# A minibinder against hypoxia-inducible factor-proline dioxygenase

The surface that this binder covers on hypoxia-inducible factor-proline dioxygenase is a stretch of β-strands bearing aliphatic and aromatic side chains, bordered by loops with several charged and polar residues. The binder is a 68-residue miniprotein with two strands and two helices.

Target sequence: MVACYPGKGAGYVRHVDNPNGDGRCITCIYYLNKNWDVKTQGGVLQIFPEGKNVVANIEPLFDRLLIFWSDRRNPHEVKPAYATRYAITVWYFDAKERAEAKEKYRLGELMPNTHTHTHTHTHTHTHTHTHTHTHTHTHTHTHHLC

Starting binder sequence: QSPDYRVFNLGDGFIFVLPDPTDEQMEQVFEEMVKERERIDERTNDDLKRFFRALFRAVRAFRRLLEQ

All structures and binding outcomes here are computed, not measured. Each trial applies edits chosen by a script to the current lead, the best design so far, and is compared with it.

## Trial 1: p.Arg43Ala + p.Leu48Phe

In silico, p.Arg43Ala + p.Leu48Phe should lower affinity for the target. Both positions lie in the binder's second helix, where Arg43 has no steady target contact and Leu48 rests against target Tyr92. The variant cannot be placed reliably on the target. A phenyl ring may crowd the space that leucine fills, but losing the arginine could also matter. The starting design remains the current lead.

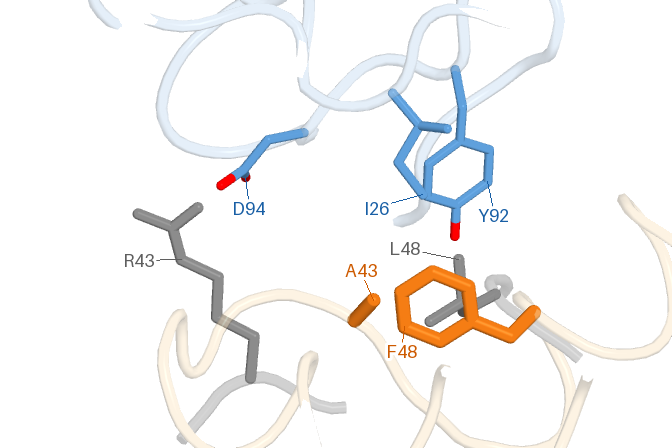
Binder edits p.Arg43Ala + p.Leu48Phe, with old side chains in gray, new ones in orange, and target Ile26, Tyr92 and Asp94 in blue. In every panel, a dashed line is a polar contact in that particular model; some don't hold up in repeat predictions, and the text doesn't count them.

## Trial 2: p.Leu10Asp + p.Phe51Arg

All told, the p.Leu10Asp + p.Phe51Arg variant is predicted to bind far more weakly. In the current lead, loop residue Leu10 makes a backbone hydrogen bond to target Lys52, while Phe51, in the second helix, lies against target Cys28, Val90 and Tyr92. No dependable binding mode emerges after the edits. A charge on that nonpolar patch is a plausible cause, although neither edit is isolated. Both are discarded.

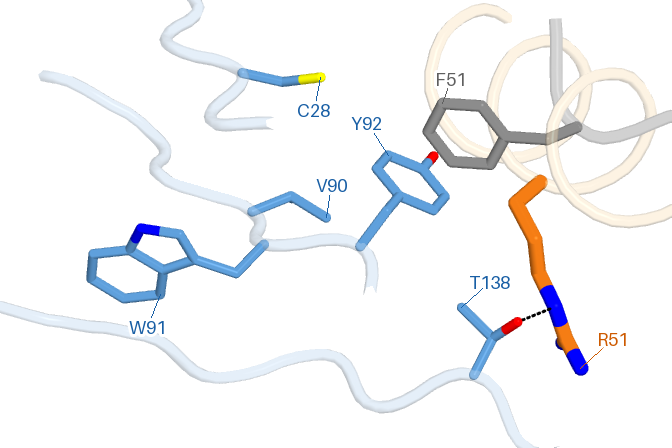
Binder edit p.Phe51Arg with target Cys28, Val90, Trp91 and Tyr92.

## Trial 3: p.Arg43Tyr + p.Phe51Glu

The pair p.Arg43Tyr + p.Phe51Glu in the binder is expected to lower affinity sharply. The variant's position on the target is uncertain. Since binder Arg43 has no lasting contact to lose, suspicion falls on Glu51, whose carboxylate would have to shed water to occupy the phenyl ring's site. The pair is not kept.

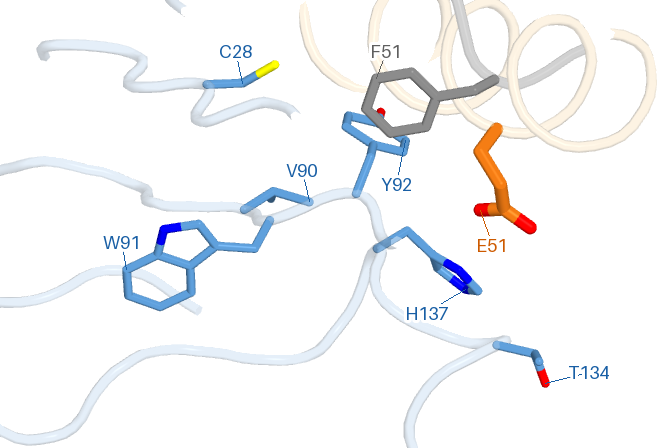
Binder edit p.Phe51Glu with target Cys28, Val90, Trp91 and Tyr92.

## Trial 4: p.Met33Arg

Once p.Met33Arg is made, the binder is predicted to grip the target more loosely than the current lead does. Met33, in the first helix, nestles against target Ile26 and Trp69, whereas the arginine variant gives no trustworthy complex. Both side chains are long and flexible, so the likely difficulty is arginine's charged tip meeting hydrophobic partners. Met33 stays.

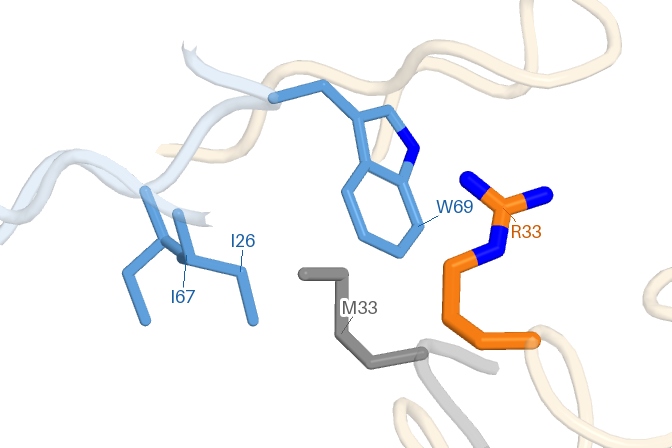
Binder edit p.Met33Arg, overlaid on the current lead's pose, with target Ile26, Ile67 and Trp69.

## Trial 5: p.Phe51Gln + p.Leu55Met

With p.Phe51Gln + p.Leu55Met present, the binder's modelled hold on the target loosens greatly. Binder Phe51 and Leu55 sit one helical turn apart and share target Cys28 as a partner; their replacements cannot be located with confidence. Glutamine is neutral, which suggests that the patch can be upset without a charge, though methionine may contribute. Neither edit is retained.

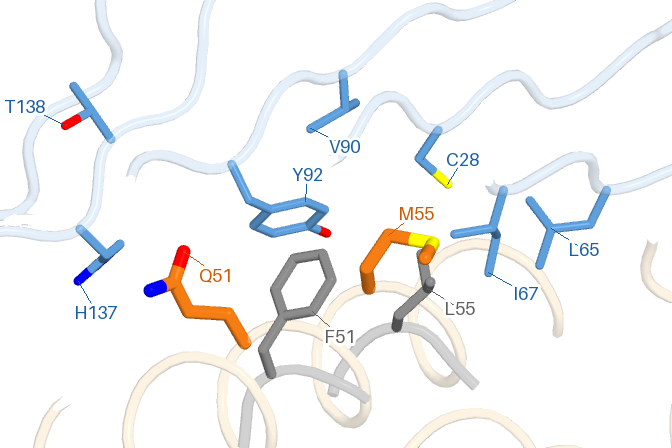
Binder edits p.Phe51Gln + p.Leu55Met with target Cys28, Leu65, Ile67, Val90 and Tyr92.

## Trial 6: p.Phe51Glu

Due to p.Phe51Glu, the computed interaction is severely undermined. The ring that covers target Cys28, Val90 and Tyr92 is gone, and no reliable arrangement takes its place. Glutamate alone is thus enough for a loss of the kind seen in trial 3, without any change at binder position 43. The edit is rejected.

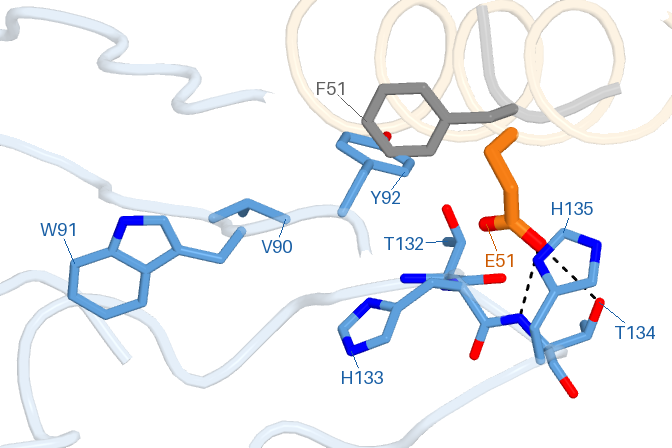
Binder edit p.Phe51Glu with target Val90, Trp91 and Tyr92.

## Trial 7: p.Arg43Leu + p.Phe51Asp

In silico, p.Arg43Leu + p.Phe51Asp should greatly lower affinity for the target. The new contacts are unresolved, but aspartate carries glutamate's charge on a shorter side chain and probably suits the nonpolar patch just as poorly. Any effect of binder Leu43 cannot be separated out. The current lead is unchanged.

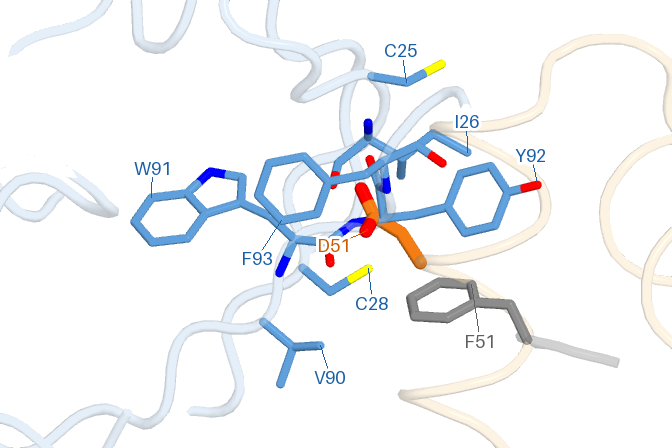
Binder edit p.Phe51Asp, overlaid on the current lead's pose, with target Ile26, Cys28, Val90, Trp91 and Tyr92.

## Trial 8: p.Phe51Tyr

All told, the p.Phe51Tyr variant is predicted to bind far more weakly. Tyrosine keeps the aromatic ring and adds only a hydroxyl, yet the binder no longer settles convincingly on the target. The site formed by target Cys28, Val90 and Tyr92 appears to select for both close fit and nonpolar character, perhaps offering the hydroxyl neither room nor a partner. Phe51 stays.

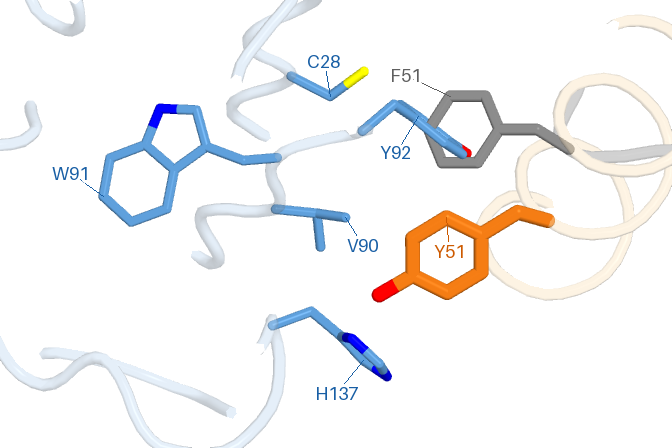
Binder edit p.Phe51Tyr with target Cys28, Val90, Trp91 and Tyr92.

## Trial 9: p.Asp12Pro + p.Phe51Leu

Introducing p.Asp12Pro + p.Phe51Leu into the binder is expected to lower affinity steeply. Before the edits, loop residue Asp12 only grazes target Lys52 and Arg73; afterwards, the whole binding mode is in doubt. Leucine is hydrophobic but may not fill the space of the flat Phe51 ring, and proline could also distort the binder's loop. Both edits are dropped.

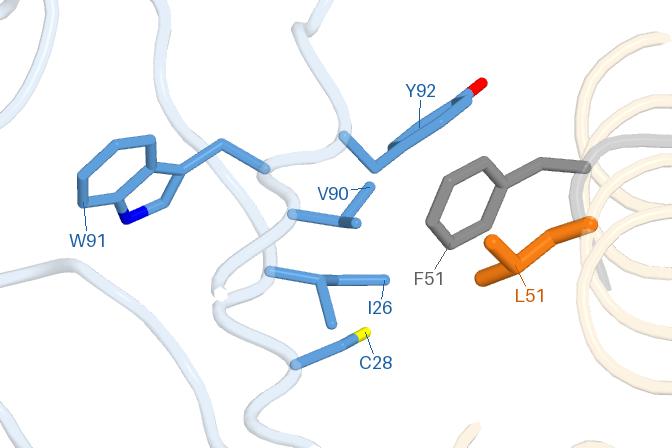
Binder edit p.Phe51Leu, overlaid on the current lead's pose, with target Ile26, Cys28, Val90, Trp91 and Tyr92.

## Trial 10: p.Glu36Ser

Once p.Glu36Ser is made, the binder is predicted to grip the target more tightly than the current lead does. This first-helix position touches target Trp69 as either glutamate or serine, so the contacts do not explain the gain. A small, neutral side chain may be easier to accommodate beside the indole ring than a carboxylate. The Ser36 variant becomes the current lead.

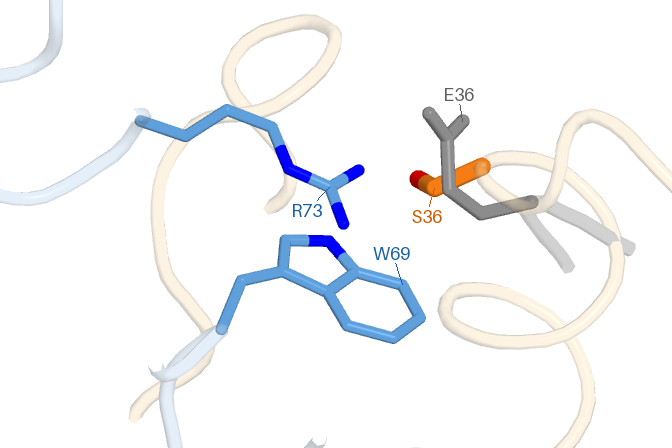
Binder edit p.Glu36Ser with target Trp69 and Arg73.

## Trial 11: p.Val17Phe

With p.Val17Phe present, the binder's predicted hold on the target stays about the same. Val17, in the second strand, only brushes target Arg64, Leu65 and Leu66. Phe17 makes a main-chain hydrogen bond with the backbone of target Leu65, while binder Phe56 loses contact with target Ile67. Gain and loss may cancel, and the edit is not carried forward.

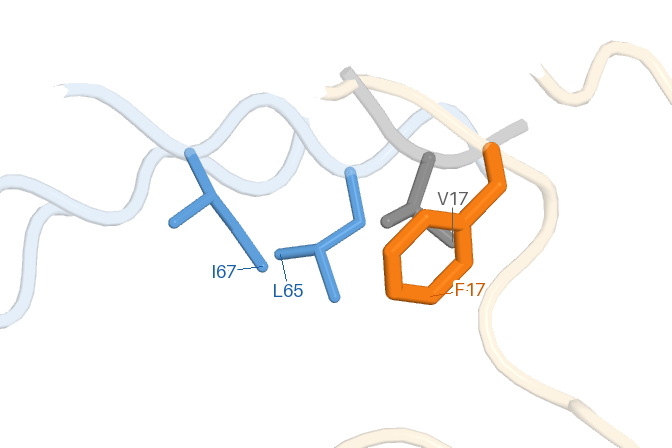
Binder edit p.Val17Phe with target Leu65 and Ile67.

## Trial 12: p.Met33Arg

Due to p.Met33Arg, now made alongside Ser36, the modelled interaction is undermined. Methionine's packing against target Ile26 and Trp69 disappears, and arginine finds no steady partner. Binder Leu10 gains packing and a backbone hydrogen bond with target Trp69, evidently too little to compensate. As in trial 4, the site seems to prefer a nonpolar side chain, and the edit is discarded.

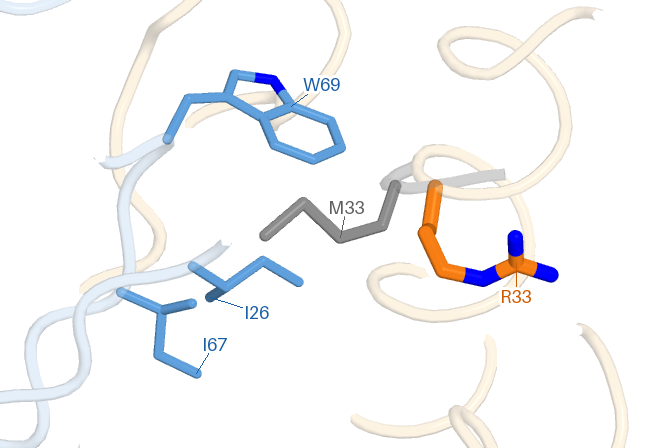
Binder edit p.Met33Arg with target Ile26, Ile67 and Trp69.

## Trial 13: p.Glu67Gln

The edit p.Glu67Gln in the binder is expected to leave affinity essentially intact. At the end of the second helix, either side chain leans on target Phe62, suggesting that this contact needs no charge. Contacts of binder Arg37 with target Trp69 and of binder Phe56 with target Ile67 lapse without evident cost. The current lead keeps Glu67.

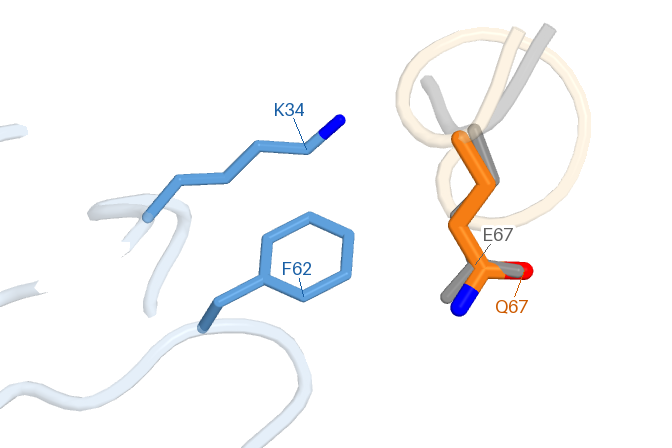
Binder edit p.Glu67Gln with target Lys34 and Phe62.

## Trial 14: p.Leu48Ser + p.Phe56Tyr

All told, the p.Leu48Ser + p.Phe56Tyr variant is predicted to bind far more weakly. In the current lead's second helix, Leu48 meets target Ile26 and Tyr92, and Phe56 meets target Leu65 and Ile67. The variant has no well-defined placement. Each edit brings a hydroxyl to a hydrophobic contact, and serine also removes bulk, so either or both could be responsible. Neither is kept.

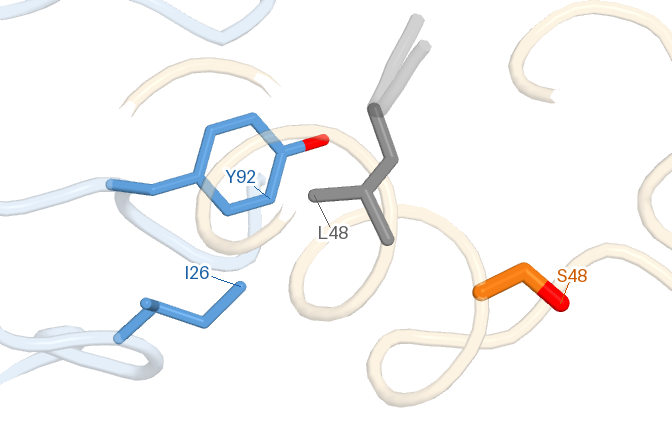
Binder edit p.Leu48Ser, overlaid on the current lead's pose, with target Ile26 and Tyr92.

## Trial 15: p.Gly13Asn + p.Asp20Arg

In silico, p.Gly13Asn + p.Asp20Arg should greatly raise affinity for the target. Both positions lie in binder loops. Gly13 only skims target Pro49, Trp69 and Asn74, whereas Asn13 lies against target Arg73 and hydrogen-bonds to its backbone and to target Asn74. Asp20 has little contact with the like-charged target Asp63; Arg20 engages it through a salt bridge, packing and a hydrogen bond between backbones.

Nearby, binder Val17 gains contact with target Ile58, and binder Pro21 with target Asp63 and Leu65. Better polar complementarity at both ends may seat the intervening strand more closely, though the credit cannot be divided between the edits. Both join Ser36 in the current lead.

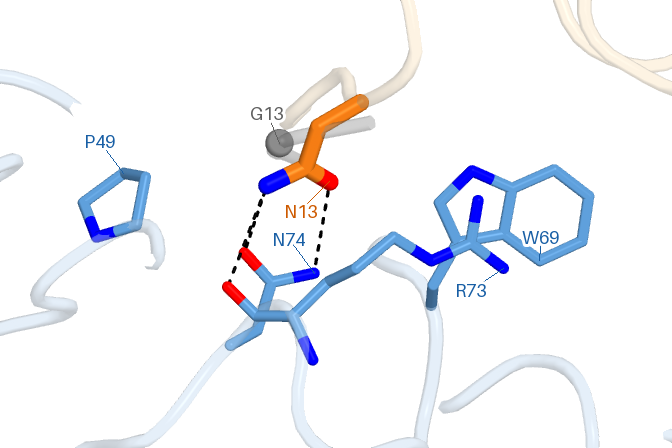
Binder edit p.Gly13Asn with target Pro49, Trp69, Arg73 and Asn74.

## Trial 16: p.Met33Phe + p.Phe62Leu

Once p.Met33Phe + p.Phe62Leu is made, the binder is predicted to grip the target more tightly than the current lead does. Met33 touches target Ile26 in that design, while Phe33 reaches target Ile26, Ile67, Phe68 and Trp69. In the second helix, binder position 62 exchanges target Ile88 for Tyr30. Binder Phe16 and Leu18 lose their packing against target Ile67 and Leu65, respectively. The broader hydrophobic contact at position 33 is a plausible source of the gain, but neither edit is tested alone. Both are kept.

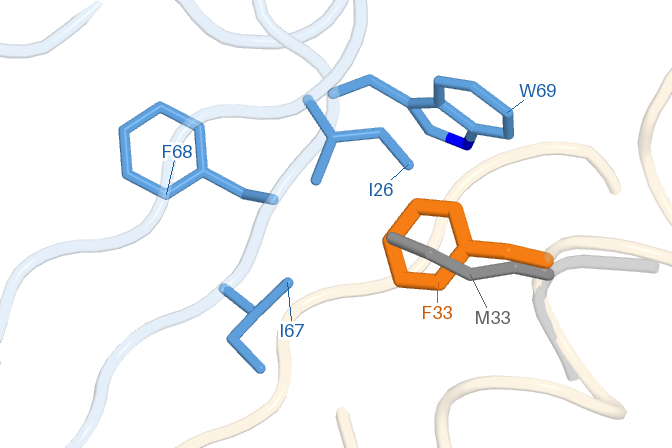
Binder edit p.Met33Phe with target Ile26, Ile67, Phe68 and Trp69.

## What the target asks of a binder

The best design overall carries p.Gly13Asn + p.Asp20Arg + p.Met33Phe + p.Glu36Ser + p.Phe62Leu. Its interface is modelled with confidence, and its predicted binding is far stronger than that of the starting design.

Final binder sequence: QSPDYRVFNLGDNFIFVLPRPTDEQMEQVFEEFVKSRERIDERTNDDLKRFFRALFRAVRALRRLLEQ

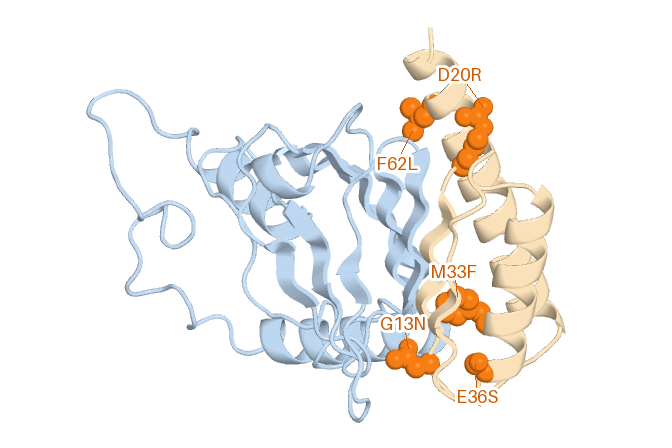
The whole final complex, with the target in pale blue, the binder in pale orange and side chains that differ from the start as orange spheres.

The predictions favor a closely fitted hydrophobic face over the target's strands. Binder Phe51 covers target Cys28, Val90, Trp91 and Tyr92, flanked in its helix by Leu48, Phe52, Leu55 and Phe56. Every variant that replaces it fares far worse, and glutamate or tyrosine does so unaided. Binder position 33 favors a large nonpolar side chain facing target Ile26 and Trp69, with phenylalanine, accompanied by Leu62, the best tried. At binder position 36, serine is preferred to glutamate.

Around this core, the predictions favor matched polar groups, with binder Asn13 beside target Arg73 and Asn74, and binder Arg20 and Arg63 paired with target Asp63. Binder Phe16 and Leu18 add backbone hydrogen bonds to target Ile67 and Leu65. The models argue against replacing binder Phe51, placing arginine at position 33, or making positions 48 and 56 more polar together, and they show no clear benefit from a larger side chain at binder position 17 or a neutral one at 67.